Client: What surface of the target does the binder cover?

Consultant: It covers a patch on the SCP2 sterol-binding domain-containing protein from a Deltaproteobacteria bacterium, where helices meet strands and nonpolar side chains lie beside positively charged ones. Every effect on binding here is a judgement made from a predicted interface, so structures and outcomes alike are computed, not measured.

Client: The target sequence is: MLGDTKAKGGKKLMSVSTPREFMVDVLPAKLNADPARLAGLDVSILLNIKGDEGGDWVIRIKEQKVEVYEGEIDKPTINIKIKDSDYVKLVNGELSGPRAFMTGKLKFKGDMSAALKLQKLGII

The starting minibinder is: SFEDLIKLLYELLYEEGITLDEFKESIERIKNDDDDDDEDFGNKYFADIMYEAYEYFKEEQKKRQ

The two are predicted to dock like this:
């Protein structure tokens, strides 16, 4: 929730209309611009986004770099399922990761601690 | 570690303005979610960890009273 000066706390200032727009145009540039925040991470995320604007996306973080592509990966570190419209709200700061998880809109398989760190990075 | 997870969850609950009662209700909702036939996938897997966190938060709240 928000509340530094009364505002709800989304850190995403740019709005996207589709998950593809975020995955292609926003996320790689955002994370690769601040590699220090990726230190020590060697993970793969499989994001199954349901709906007409969805798709299966892989986010690979290694050596403080982020690679994002549409596809599948065997045995990802974390597998996340979410509806396309919910993901857009999430990355635009209109739906928080914790609330999405608690209400069942975001489902995942993998380490909870790692998932929470990825939430802090704005991936979910 | 469990302590790191607890700290992160507490901070997220505080930031979102989620009460302990709401957190407990969310755990029950997650346990009863029958949305998918994948036994390994879904938030039900985490219900036990979330209950442990809930008990920790409840005890911490008592200390502040």

What happens with the mutations L5F and F46N?

Consultant: Predicted affinity increases, and this mutant becomes the running best. The starting design has no reliable placement on the target, but this one does. Binder Phe5, in helix 1, nestles against target Phe101, Phe108, Met112 and Leu116, a nonpolar cluster suited to an aromatic ring. Binder Asn46, in helix 3, touches target Phe101 and Lys107 and hydrogen bonds to the backbone of Phe108. Either mutation, or both, could account for the gain.

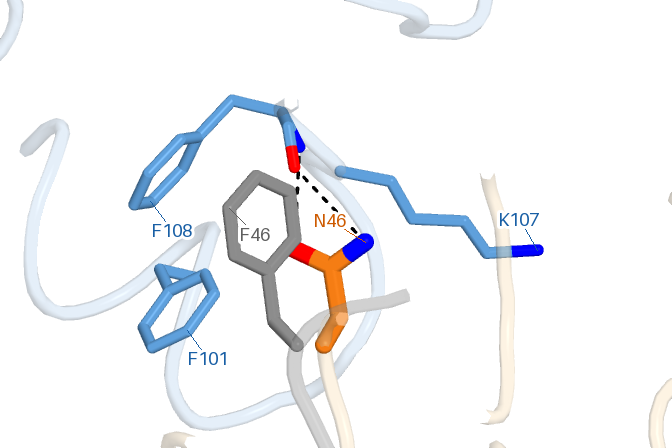
F46N near target Phe101, Lys107 and Phe108, with the old binder laid onto the new pose, the old side chain gray, the new one orange and target residues blue. Throughout, dashed lines are the polar contacts of just the one model drawn; only those that persist from model to model count as bonds in the text.

Client: What about F2L, L9T and S26W?

Consultant: That mutant comes out far behind in the prediction, with no dependable binding position. In the running best, binder Phe2 and Leu9 in helix 1 cover target Met112, Phe101 and Met102, while binder Ser26 in helix 2 bonds to the backbone of target Met102. Lost nonpolar contact or crowding by tryptophan may be responsible.

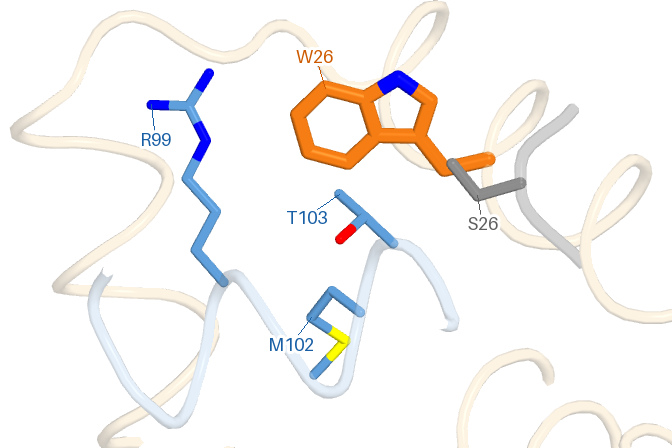
S26W beside target Arg99, Met102 and Thr103.

Client: And F2Y, R29Y, D40E and N46S?

Consultant: Predicted affinity decreases, and the binder's placement becomes uncertain. All four original residues touch the target, including binder Arg29, which bonds to the backbone of target Thr103, and binder Asp40, whose backbone bonds to target Lys109. Serine may be too short to replace binder Asn46, though its effect isn't isolated.

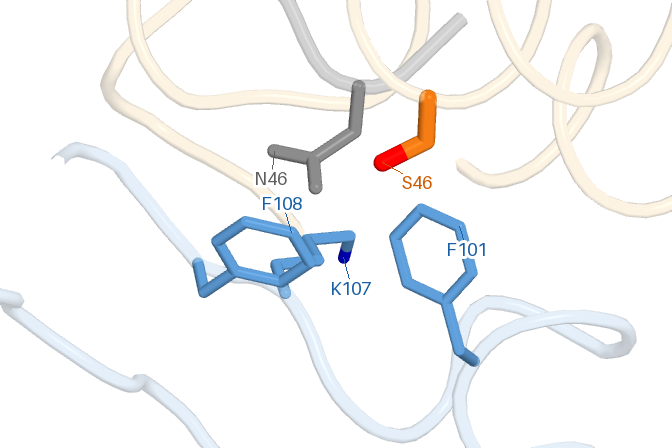
N46S beside target Phe101, Lys107 and Phe108.

Client: What does I30L do alone?

Consultant: It comes out ahead in the prediction and is kept. In helix 2, binder Ile30 rests against target Gly104, whereas Leu30 only grazes target Met102, Thr103 and Gly104. Elsewhere, binder Leu8, Leu13 and Glu16 gain contacts with target Leu116, Pro98 and Ser96 respectively, while some others disappear, including a salt bridge from binder Asp33 to target Lys107. Leucine suits helices better than isoleucine and may let the binder settle differently.

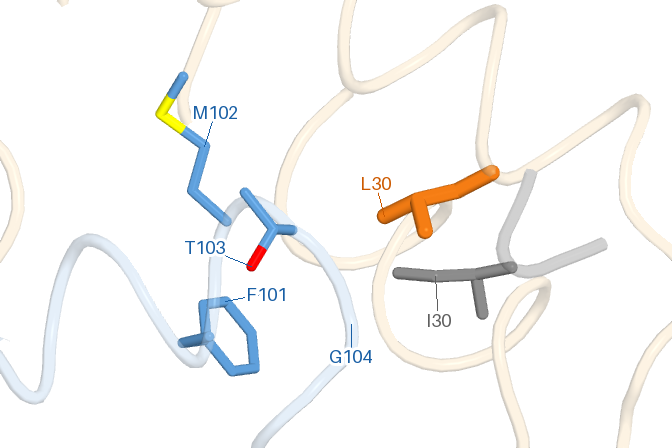
I30L near target Met102, Thr103 and Gly104.

Client: How do L12K and F41I fare?

Consultant: Predicted affinity is essentially unchanged, so the running best stands. Binder Lys12 lies against target Pro98 as leucine does. In a binder loop, Ile41 preserves the contacts of Phe41 with target Asn79, Lys81, Lys107, Phe108 and Lys109. This strand surface seems to accept another bulky nonpolar residue, perhaps because lysines have long hydrocarbon stems.

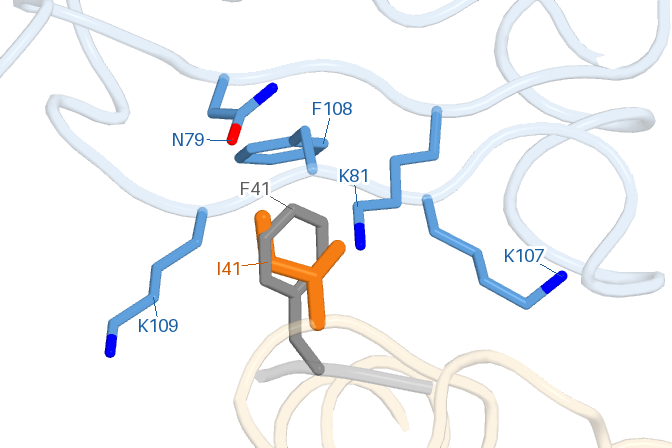
F41I against target Asn79, Lys81, Lys107, Phe108 and Lys109.

Client: What about F41E with N46I?

Consultant: Predicted affinity decreases sharply, and no convincing pose remains. Glutamate puts a charge where binder Phe41 covers the strands. Isoleucine cannot form the side-chain hydrogen bonds of binder Asn46, which in the running best now reach the backbone of target Phe101 and Leu106. Either loss could matter.

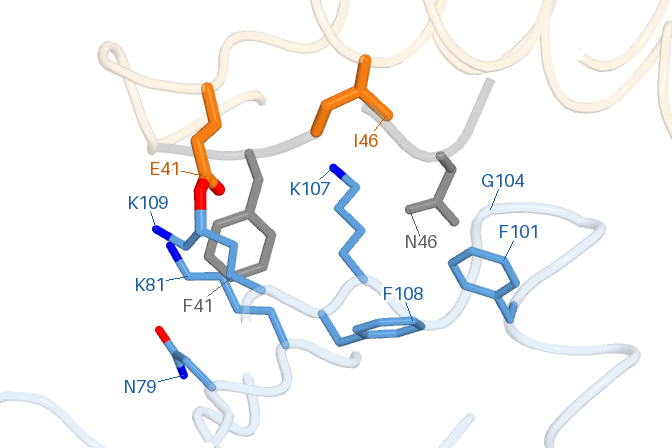
F41E and N46I among target Asn79, Lys81, Phe101, Lys107 and Lys109.

Client: And F41R by itself?

Consultant: It comes out behind in the prediction. Binder Arg41 hydrogen bonds to target Asn48 and Asn79 but gives up the ring's contact with target Lys107 and Phe108. The new bonds apparently don't repay that loss, and a positive charge may sit poorly among lysines.

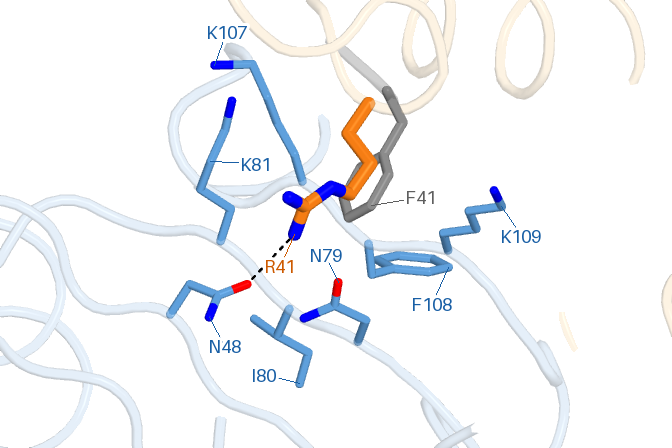
F41R near target Asn48, Asn79, Lys81, Lys107 and Phe108.

Client: What do E22W, D38E, G42A and N46S do together?

Consultant: The mutant falls far behind in the prediction and cannot be placed reliably. Binder Glu22 and Gly42 only brush the target in the running best, and binder Asp38 has no lasting contact. That casts suspicion on losing binder Asn46, although replacing a flexible glycine could also strain the loop.

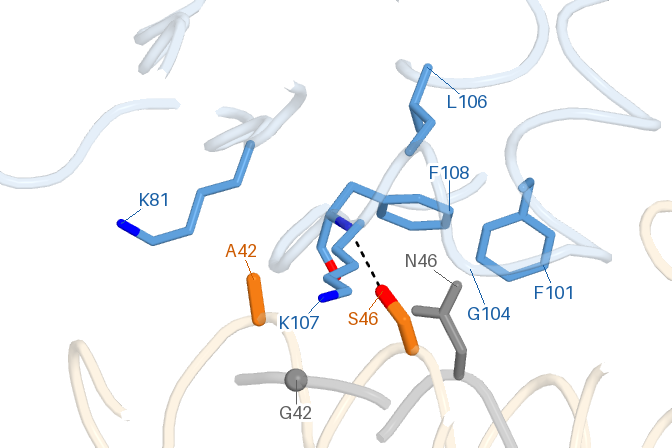
N46S and G42A near target Phe101, Leu106 and Lys107.

Client: How about I18V?

Consultant: It comes out about level in the prediction and isn't adopted. Binder Ile18, in a loop, touches target Arg99 and Met102. The shorter valine keeps only Met102, while binder Leu13 picks up target Arg99, which may compensate.

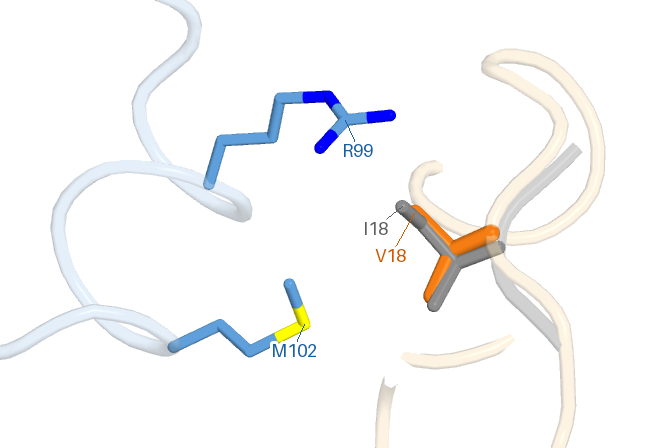
I18V beside target Arg99 and Met102.

Client: What happens with F2R, L8T, L12D and D37E?

Consultant: Predicted affinity increases, and all four carry forward. Binder Asp12 stays against target Pro98 and adds a hydrogen bond to target Gln119, which leucine's side chain cannot make. Binder Arg2 and Thr8 preserve contact with target Met112 and Leu116, and binder Glu37 retains a salt bridge to target Lys50. Binder Phe23 and Tyr45 lose their contacts with target Met102 and Lys109. The new bond is a plausible contributor, but no mutant tests it alone.

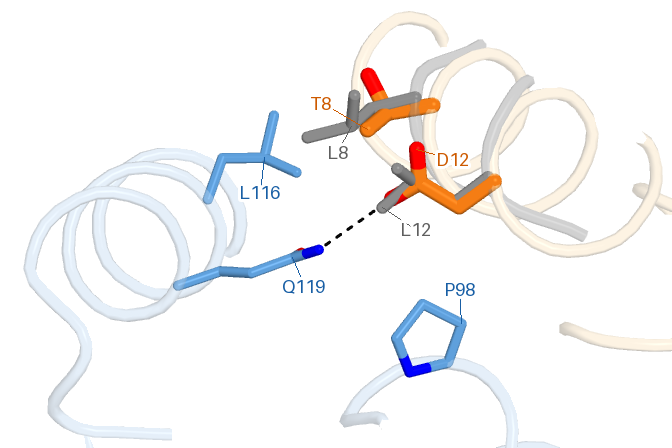
L12D and L8T beside target Pro98, Leu116 and Gln119.

Client: And D4V, S26A, E39P and K44L?

Consultant: This mutant comes out ahead in the prediction and takes over as the running best. Binder Ala26 still touches target Met102 but loses serine's hydrogen bond to its backbone. Binder Val4 skims target Leu116 as aspartate does, and binder positions 39 and 44 have no persistent contact before or after. The contacts don't explain the gain.

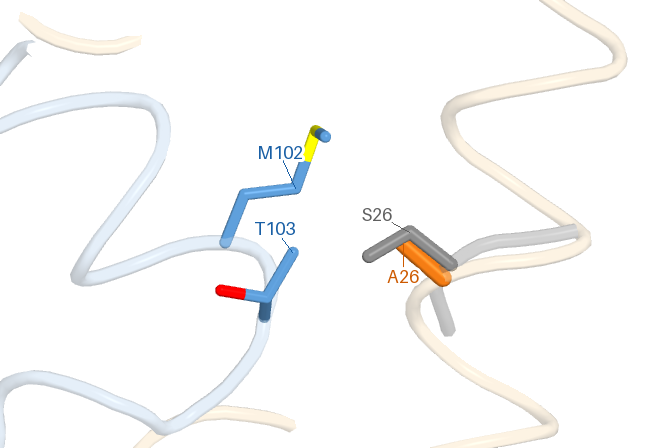
S26A beside target Met102 and Thr103.

Client: What about L30F, E37F, F41H and I49L?

Consultant: There is a large decrease in predicted affinity, and the binder shifts. Binder His41 scarcely reaches target Lys109, abandoning the broad strand contact of Phe41, while binder Phe30 presses on target Gly104 and Lys107. Binder Leu49 keeps isoleucine's contacts with target Phe101 and Met112, and binder position 37 now has no steady partner with either side chain. Uncovering the strands is a likely cost, though the shift also rearranges polar contacts.

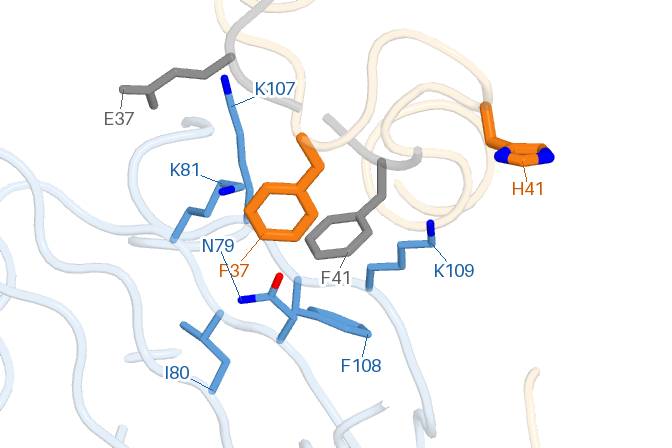
F41H and E37F with target Asn79, Lys81, Lys107 and Lys109, the old binder laid onto the new pose.

Client: What does L30K do alone?

Consultant: It lands far behind in the prediction. Like leucine, binder Lys30 makes only glancing contact. However, binder Asn46 loses its bonds to the backbone of target Phe101 and Leu106, and binder Asp35 loses a salt bridge to target Lys107. Despite some new packing elsewhere, a positive charge here appears to disturb how other binder residues meet the target.

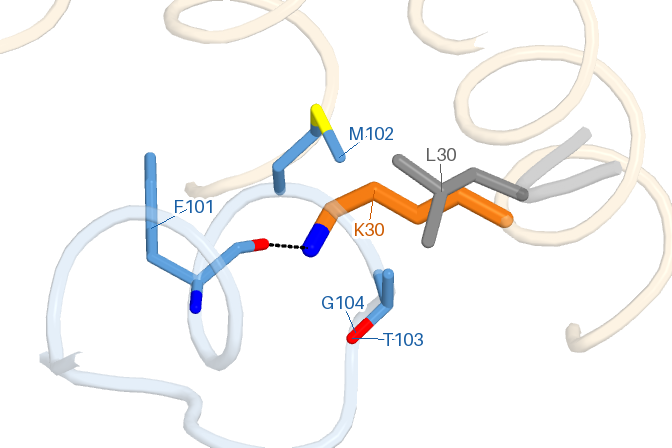
L30K near target Phe101, Met102, Thr103 and Gly104.

Client: How do V4D, T8I, E37D and N46Q fare?

Consultant: Predicted affinity decreases steeply. Binder Gln46 keeps asparagine's hydrogen bonds and adds contact with target Lys107, and contacts at the other mutated positions are unchanged. The salt bridge from binder Asp35 to target Lys107 disappears again, but the contacts don't clearly explain so large a drop.

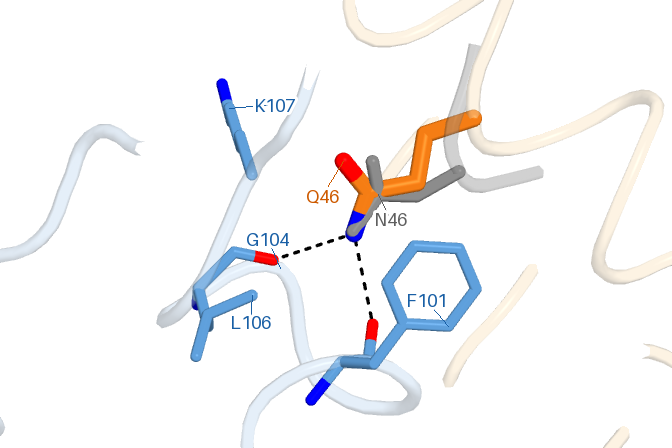
N46Q beside target Phe101, Gly104, Leu106 and Lys107.

Client: And R2T, F5Y and L30I?

Consultant: That mutant comes out far behind in the prediction, without a trustworthy pose. Binder Tyr5 would bring a hydroxyl into the target's nonpolar cluster, which could be costly. But the mutant also shortens binder Arg2, which lies on target Met112, and reverses the favorable I30L, so the cause is uncertain.

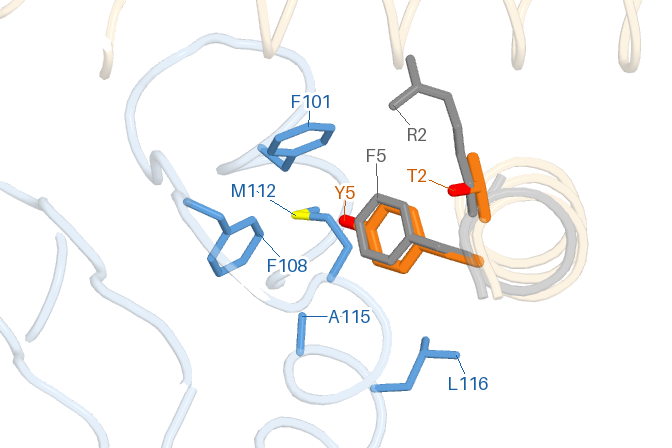
F5Y and R2T near target Phe101, Phe108, Met112 and Leu116.

Client: What about I18V, L20A and F23V?

Consultant: Predicted affinity increases, making this the running best. Binder Val18 keeps isoleucine's contact with target Met102. In helix 2, binder position 20 still has no stable contact, and Val23 lightly touches target Met102 where Phe23 has no regular partner. Since I18V alone is neutral in an earlier design, the smaller helix 2 residues may help, perhaps through the binder's own packing.

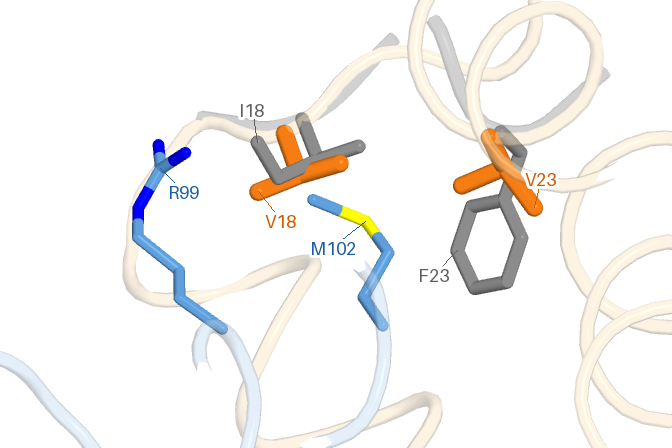
I18V and F23V beside target Arg99 and Met102.

Client: What happens with S1T, L13R, E16V and E37F?

Consultant: The mutant comes out far behind in the prediction. Binder Arg13 loses leucine's contacts with target Pro98, Arg99 and Met102. Binder Val16 touches that patch but forfeits glutamate's hydrogen bond to target Ser96 and salt bridge to Arg99. Binder Thr1 lacks serine's backbone bond to target Ser113, and binder Asn46 loses its bonds too. New polar contacts around target Ser96 and Arg99 apparently fail to compensate.

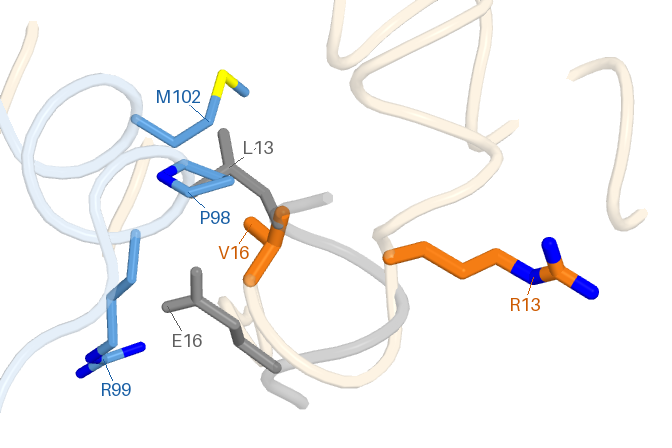
E16V and L13R near target Pro98, Arg99 and Met102, the old binder laid onto the new pose.

Client: Which design is best overall?

Consultant: The mutant that adds I18V, L20A and F23V, which comes out far ahead of the start in the prediction and has a confidently modelled interface. It also carries F2R, D4V, L5F, L8T, L12D, S26A, I30L, D37E, E39P, K44L and F46N.

Its sequence is: SREVFIKTLYEDLYEEGVTADEVKEAIERLKNDDDDEDPDFGNLYNADIMYEAYEYFKEEQKKRQ

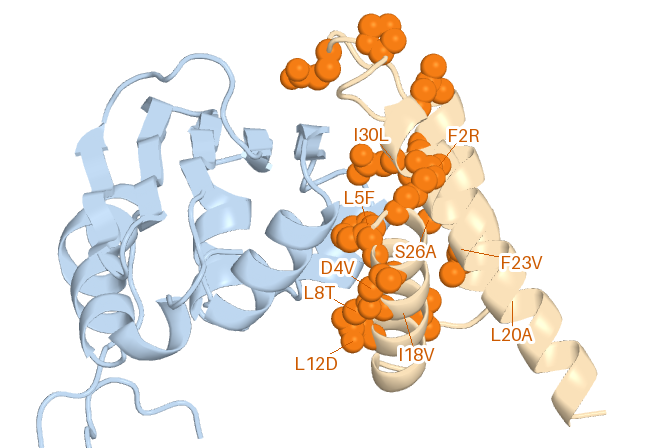
The final complex, with the target pale blue, the binder pale orange and side chains that differ from the start as orange spheres.

Client: So what does this target want from a binder?

Consultant: The predictions favor a nonpolar center with polar partners around it. Binder Phe5 fits against target Phe108, Met112, Ala115 and Leu116. Binder Leu9, Ile49 and Met50 surround target Phe101, while binder Leu13, Val18 and Ala26 cover target Met102. Among the polar partners, binder Asp12 bonds to target Gln119, binder Glu16 to target Ser96 and Arg99, and binder Asn46 to the backbone of target Phe101 and Leu106. These preferences rest on modelled contacts and grouped mutations.

Single mutations give firmer evidence at two binder positions. Position 41 favors a bulky nonpolar side chain on the target's strands, phenylalanine or apparently isoleucine, over arginine. Position 30 favors leucine over isoleucine and especially lysine, despite hardly touching the target. The predictions argue against positive charge at those two positions and, more tentatively, against replacing binder Asn46 or adding polarity at binder positions 5, 9 and 13.